Fitting a nanobody to the helical face of an imine deaminase

How can a binder cover an oily patch without stranding the charges and backbone groups around it? That is the problem posed by this site on a reactive intermediate/imine deaminase from unclassified Syntrophobacteraceae, where helices and nearby loops mix hydrophobic side chains with arginine, glutamate and aspartate. Every structure and binding outcome here is a computational prediction, not a measurement.

Target sequence: MGLVSVQTQRAPAAVGPYSRAIQAGPWLFVSGQIGLQPGAADLVSADFSAQTRQVLANLGAILADSGYALTDVVAVDAFLMDLGRFAVFNEIYAAFFGDHRPARAAVEVKALPKGAQIEIKCVAYRA

Starting nanobody: QVQLQESGGGLVEAGGSLRLSCLGSGLDPSFFYMGWFRQAPGKEREFVASIILIGGPTNYADSVKGRFTISRDNAKNTVYLQMSSLKPEDTAVYYCAGGETVSKRVWGQGTQVTVSS

Predicted structure:
Amino acid sequence: MGLVSVQTQRAPAAVGPYSRAIQAGPWLFVSGQIGLQPGAADLVSADFSAQTRQVLANLGAILADSGYALTDVVAVDAFLMDLGRFAVFNEIYAAFFGDHRPARAAVEVKALPKGAQIEIKCVAYRA
Amino acid sequence: QVQLQESGGGLVEAGGSLRLSCLGSGLDPSFFYMGWFRQAPGKEREFVASIILIGGPTNYADSVKGRFTISRDNAKNTVYLQMSSLKPEDTAVYYCAGGETVSKRVWGQGTQVTVSS
Repeated sequence: MGLVSVQTQRAPAAVGPYSRAIQAGPWLFVSGQIGLQPGAADLVSADFSAQTRQVLANLGAILADSGYALTDVVAVDAFLMDLGRFAVFNEIYAAFFGDHRPARAAVEVKALPKGAQIEIKCVAYRA
Repeated sequence: QVQLQESGGGLVEAGGSLRLSCLGSGLDPSFFYMGWFRQAPGKEREFVASIILIGGPTNYADSVKGRFTISRDNAKNTVYLQMSSLKPEDTAVYYCAGGETVSKRVWGQGTQVTVSS
């Protein structure tokens, strides 16, 4: 039983020496997403909320194409350039996950790729 | 400015099916999700299902999983709730809702669904 790299056209391709996601048995490890539209070279917008929506949409596409539901997400790491925007992040995040509440960390960072304002990584499990 | 209009409610026997529609007008790019909530007499309004307008991920309350399906028609700005295997406890006013965030939701006026035994 080997590791499986996930392919999808509905989320940005990997732009470096990493996989978009790796499935290891029941576990799916999804690489951190920033606010790029699929196939685009640049962030969807300079606006934090627009980037957050796009990041979550990218995660959702990878999960769906890997055969995982949003309710299978068990852990989320959020990296923000400015924790002063945490309340806005929470509101969009809650709209995305509905009633589901993954384990979560959120931290402020010094920089993100392409000058992004937010990056989100997640892990999913389905027995 | 943004308006959500439900249709398709009615009276149906237990075990039956209904399809609710929610037409959105005046939507802007920040509109992130659309979904359905319901409120039975004497109870708090509860989440039923939602769909994320970017990419289409869906969420369902545990009580409706496997029986209800949310979908959308991109060309018509319409979200559907296909309800199957209806039970008397599904009786409620069903509200369409959506927005950028959960605190800034736009609500429709609601459509009554009554499931008789």

Residues are numbered sequentially along each chain, not by an antibody scheme. The binder's CDR1 starts with Phe32 against target Arg53, Leu56, Ile92 and Phe96. CDR2 reaches target Ala57, Gly60, Leu70 and Phe96, while CDR3 gathers around target Glu91. Each mutant is made from, and compared with, the working design, meaning the best so far.

Q: What does Y33M do in CDR1?

A: The mutant ranks far worse and is dropped. Binder Tyr33 packs against target Ala95, whereas the methionine version has no reliable docking pose. A flat ring may cover that small side chain better than a flexible chain can.

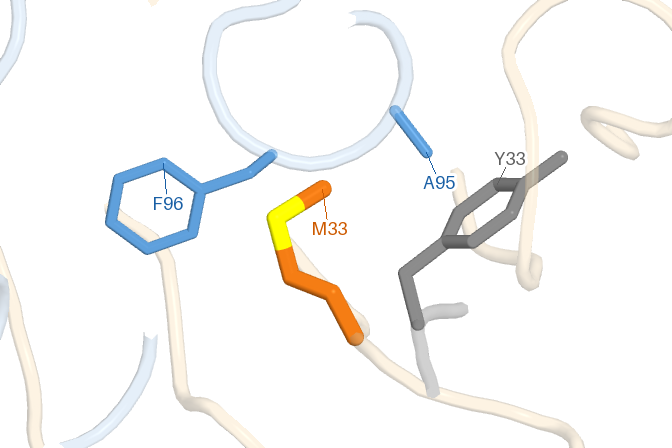
Y33M near target Ala95 and Phe96, with the old side chain gray, the new one orange and target residues blue. Only one of the repeated predictions is pictured each time, with dashes for its possible hydrogen bonds; the text goes by what most predictions agree on, which may be fewer bonds.

Q: How does I54F fare in CDR2?

A: Predicted binding is greatly reduced, so Ile54 stays. This binder residue lies against target Arg53 and Ala57, and with phenylalanine the complex cannot be placed with confidence. The ring may be too bulky for that stretch of helix.

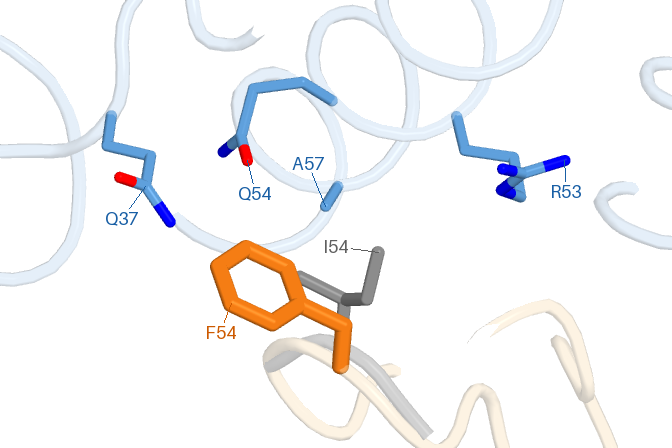
I54F beside target Gln37, Arg53, Gln54 and Ala57.

Q: What follows from combining S30D in CDR1 with S50N in CDR2?

A: This mutant ranks better and becomes the working design. Binder Ser30 only grazes target Arg53, but Asp30 packs against it and forms a salt bridge, while binder Glu100 loses its own bridge to that arginine. Ser50 has no lasting contact, whereas Asn50 hydrogen-bonds to the target's Ala95 backbone. Binder Phe47 also gains packing on target Gly98, and binder Lys65 a hydrogen bond to target Thr71. Both mutations supply plausible polar partners, and the credit cannot be divided.

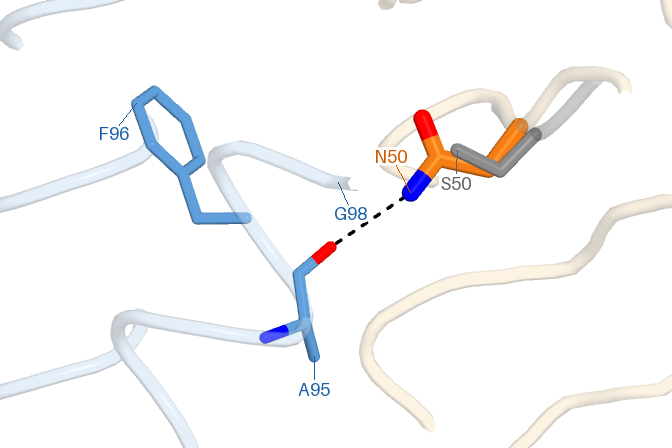
S50N with target Ala95, Phe96 and Gly98.

Q: And D30K in CDR1 with T58Y in CDR2?

A: The pair is predicted to bind much more weakly and is discarded. No dependable pose emerges. Lysine replaces the binder's salt-bridging aspartate with a charge that should repel target Arg53. Binder Thr58 only brushes target Leu70, but the larger tyrosine could also contribute.

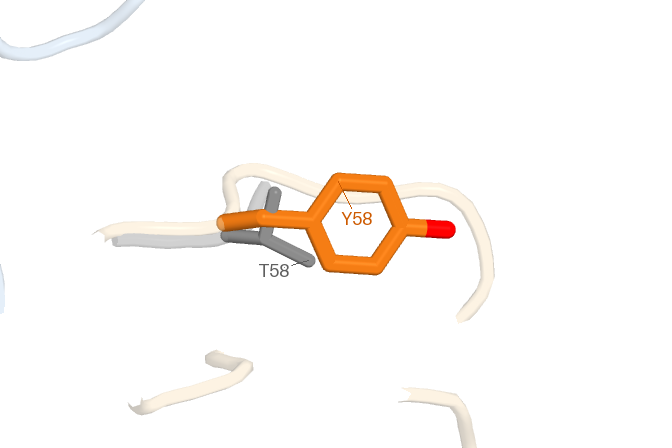
T58Y overlaid on the earlier design's pose, with no target residue close enough to draw.

Q: What is the effect of T101N in CDR3?

A: It ranks far worse, and the working design stands. Binder Thr101 rests on target Glu91, while the asparagine mutant's placement is uncertain. The contacts do not explain so large a response to a modest change.

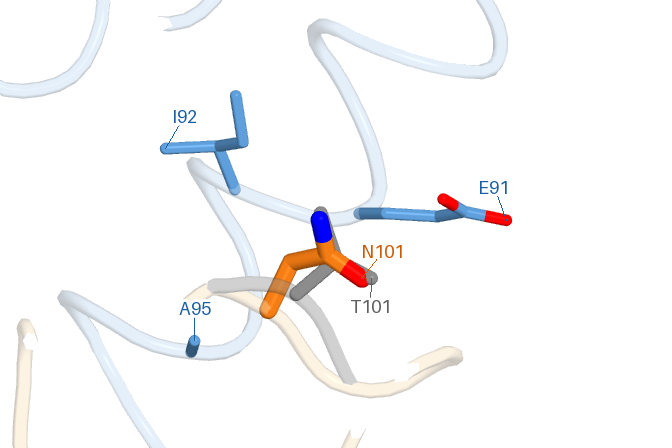
T101N near target Glu91, Ile92 and Ala95.

Q: Suppose P57D in CDR2 joins T101S and S103L in CDR3?

A: Predicted binding is sharply reduced, and none is kept. Binder Pro57 covers target Gly60 and Leu70, Thr101 touches target Glu91, and Ser103 hydrogen-bonds to that glutamate. The mutant lacks a trustworthy pose. Aspartate brings charge to an oily spot and leucine removes a hydroxyl, but neither can be singled out.

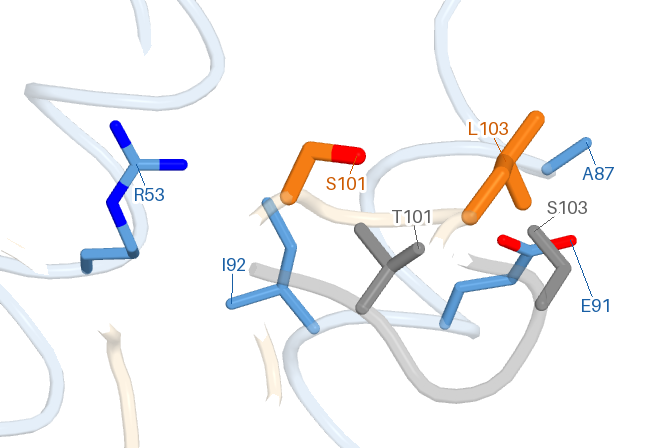
S103L and T101S overlaid on the earlier design's pose, with target Arg53, Ala87, Glu91 and Ile92.

Q: How does N50Y compare in CDR2?

A: The mutant ranks worse, so Asn50 remains. Tyrosine gives up the hydrogen bond to the target's Ala95 backbone for one to the Phe96 backbone, and packs on target Leu70 and Phe96. However, binder Phe47 loses target Gly98 and Asp99, and binder Val102 loses its packing on target Glu91. The ring seems to gain local contacts at its neighbors' expense.

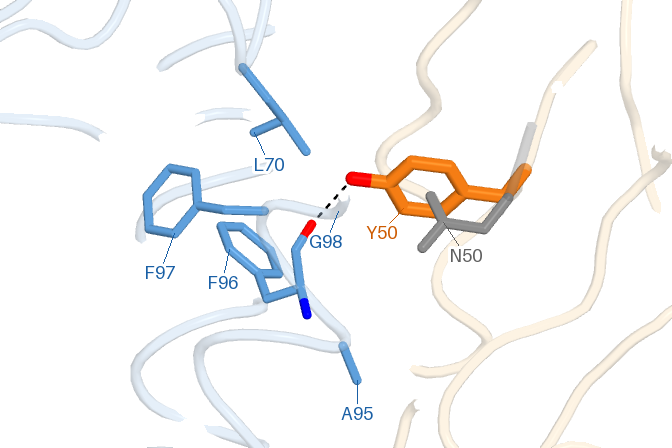
N50Y among target Leu70, Ala95, Phe96, Phe97 and Gly98.

Q: What about T101V in CDR3?

A: Much weaker binding is predicted, and Thr101 is retained. Valine has nearly the shape of the threonine that touches target Glu91, yet gives no convincing pose. Polarity may help beside that charge, though the asparagine result shows that it is not sufficient.

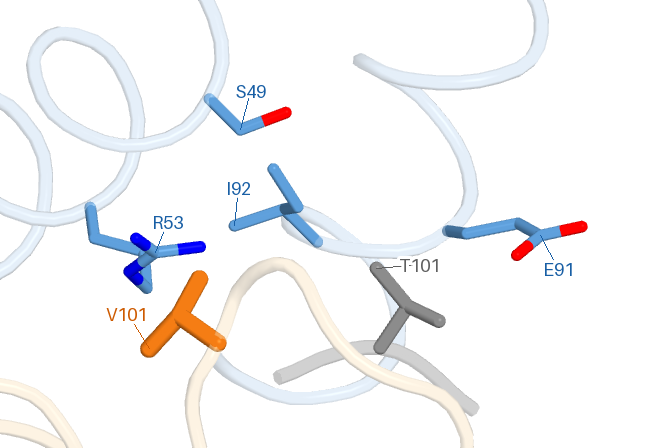
T101V overlaid on the earlier design's pose, with target Ser49, Arg53, Glu91 and Ile92.

Q: Where does Y33K in CDR1 leave the design?

A: It ranks far worse and is set aside, with its docking unresolved. Lysine replaces the ring over target Ala95 with a flexible, charged chain. Together with the methionine result, this suggests a preference for an aromatic residue.

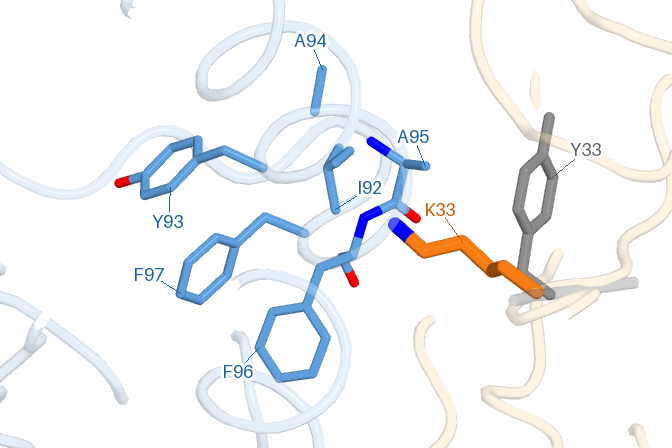
Y33K overlaid on the earlier design's pose, with target residues Ile92 through Phe97.

Q: What happens with T101Y in CDR3?

A: Predicted binding is reduced, so threonine stays. Its contact with target Glu91 has no clear counterpart, because the mutant's pose is doubtful. Crowding by the ring is possible but unproven.

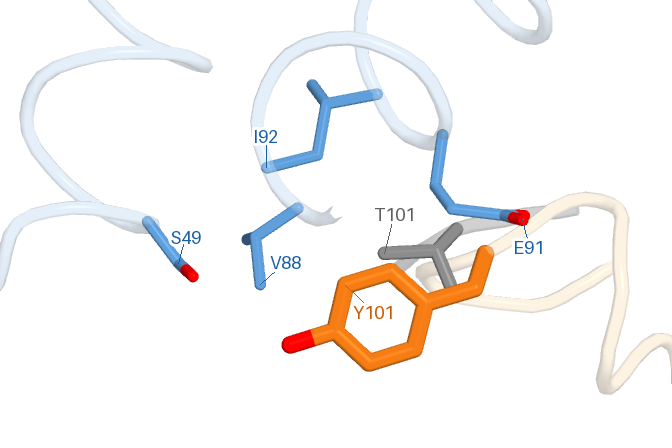
T101Y near target Ser49, Val88, Glu91 and Ile92.

Q: How does P57V play out in CDR2?

A: The mutant is predicted to bind more tightly and becomes the working design. Valine packs on target Gly60 and Leu70 just as proline does, and binder Glu100 regains its salt bridge to target Arg53. The local contacts do not explain the gain, though removing proline's constraint may let the loop settle.

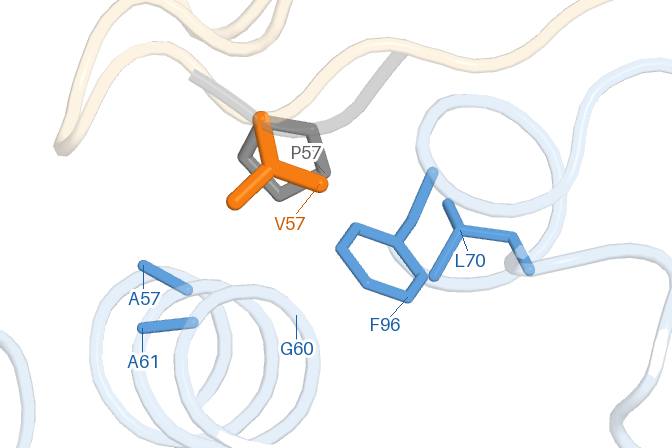
P57V with target Ala57, Gly60, Ala61, Leu70 and Phe96.

Q: What does V57N do at the same position?

A: It ranks better, and Asn57 is carried forward. Asparagine keeps the packing on target Gly60 and Leu70 and adds a hydrogen bond to the Gly60 backbone, which glycine leaves accessible. Binder Asn59 shifts its hydrogen bond from the target's Phe97 backbone to that of Phe96, leaving Leu70 to pack on Phe97 and Gly98. Binder Ile54 loses target Arg53. The added bond plausibly helps secure the loop.

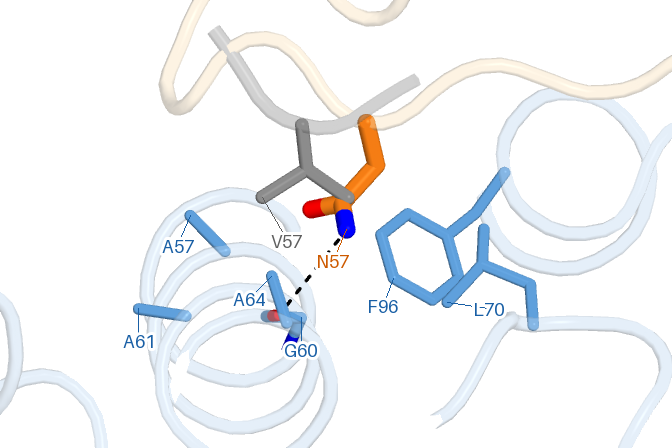
V57N with target Ala57, Gly60, Ala61, Ala64, Leu70 and Phe96.

Q: What comes of pairing I52T and N57S in CDR2?

A: This mutant ranks far worse and is not kept. Thr52 still touches target Phe96, as isoleucine does, but Ser57 leaves target Gly60 and Leu70 for Phe96, losing the hydrogen bond. Binder Phe32 loses target Leu56, and binder Asn59 returns its bond to the target's Phe97 backbone. Serine may be too short, or threonine too polar.

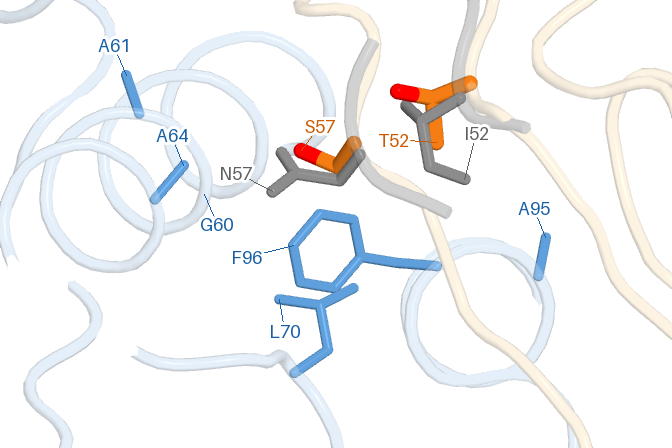
N57S and I52T with target Gly60, Ala61, Ala64, Leu70, Ala95 and Phe96.

Q: How do N50Y, I52V and G55R behave together in CDR2?

A: Predicted binding is greatly reduced, leaving the working design as it is. No credible pose shows what becomes of the binder's Asn50 bond to target Ala95, Ile52 packing on target Phe96, or Gly55 backbone bond to target Arg10. Tyr50 already ranks worse alone, valine is smaller, and Arg55 could repel Arg10, so the cause may be shared.

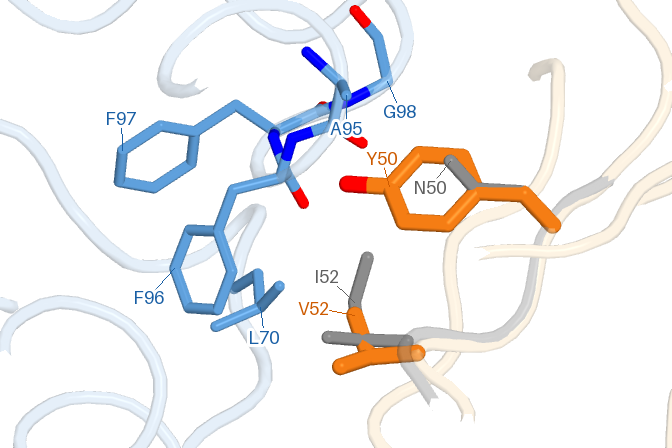
N50Y and I52V overlaid on the earlier design's pose, with target Leu70, Ala95, Phe96, Phe97 and Gly98.

Q: And I52L in CDR2 with V102Q in CDR3?

A: The combination ranks far worse and is dropped. Leu52 preserves contact with target Phe96. Gln102 keeps target Ala94 and Ala95 but loses valine's packing and backbone hydrogen bond with target Glu91. Binder Thr101 gains a bond to Glu91, while binder Phe47 loses target Gly98. A polar amide may suit the alanines poorly, although leucine's altered shape could matter too.

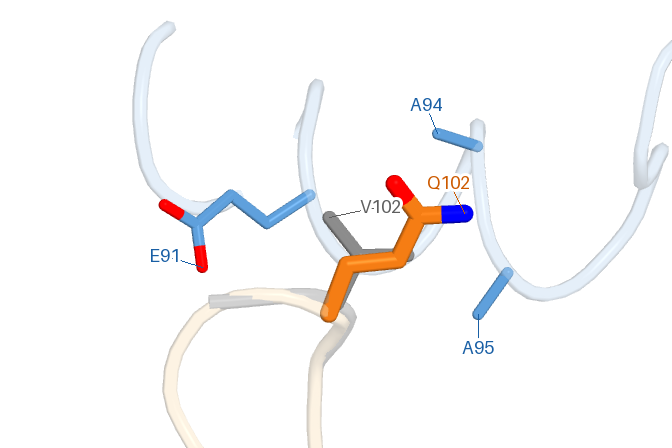
V102Q beside target Glu91, Ala94 and Ala95.

Q: What results from Y33F in CDR1 with T101N and V102M in CDR3?

A: Predicted binding is improved, and all three enter the working design. Phe33 keeps a ring on target Ala95. Asn101 packs on target Ile92 as well as Glu91. Met102 retains valine's packing on target Glu91, Ala94 and Ala95, with a backbone-to-backbone hydrogen bond to Glu91. Binder Ser103 trades its side-chain bond to Glu91 for packing. No mutation can claim the gain, but T101N ranks far worse alone in an earlier design, so its effect apparently depends on its surroundings.

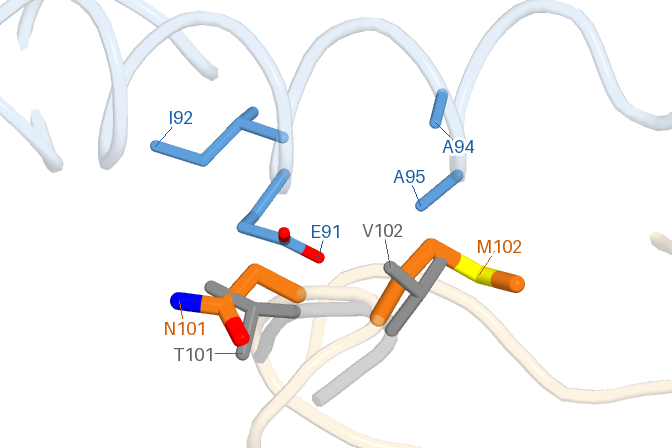
V102M and T101N with target Glu91, Ile92, Ala94 and Ala95.

Q: What do D30Y in CDR1 and I54V in CDR2 do?

A: The mutant is predicted to bind more weakly and is discarded. Tyr30 packs on target Arg53 but cannot form aspartate's salt bridge, while Val54 keeps isoleucine's contact with target Ala57. The lost charge pair is the likelier cause, though neither mutation is tested alone.

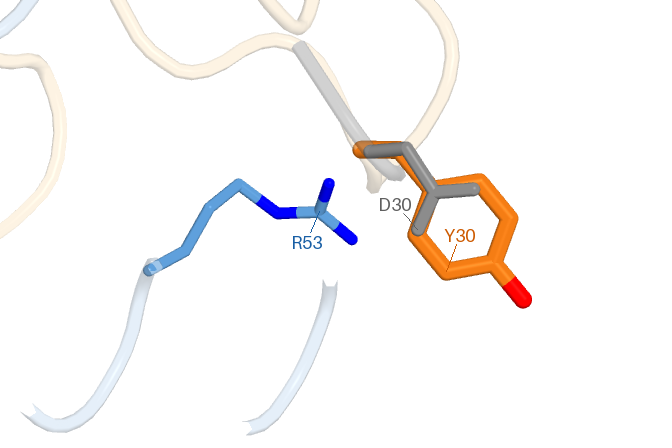
D30Y beside target Arg53.

The best design carries S30D, Y33F, S50N, P57N, T101N and V102M. It ranks far better than the start, with a confidently predicted interface.

Final nanobody: QVQLQESGGGLVEAGGSLRLSCLGSGLDPDFFFMGWFRQAPGKEREFVANIILIGGNTNYADSVKGRFTISRDNAKNTVYLQMSSLKPEDTAVYYCAGGENMSKRVWGQGTQVTVSS

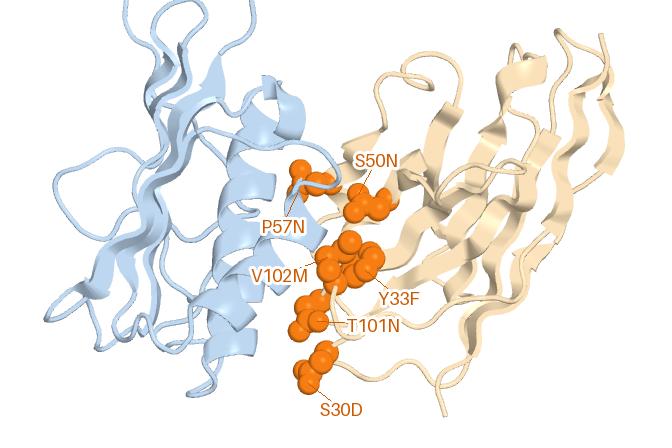
The final complex, with the target pale blue, the binder pale orange and side chains that differ from the start as orange spheres.

The predictions favor a hydrophobic center ringed by polar partners. On the binder, Phe32 and Ile52 cover target Phe96, an aromatic ring at 33 covers target Ala95, and Ile54 meets target Ala57. Asparagines at 50, 57 and 59 bond to the target backbone at Ala95, Gly60 and Phe96, while binder Gly55 meets target Arg10 and framework Phe47 rests on target Gly98 and Asp99. An acid at binder position 30 suits target Arg53. Around target Glu91, the favored CDR3 pairs Asn101 with hydrophobic Met102 and retains Ser103.

The predictions argue against methionine or lysine at binder position 33, large rings at 50 or 54, and changing Thr101 by itself. Evidence from combined mutations, which is less certain, also discourages removing the acid at 30, replacing Ile52, or putting a polar side chain at 102.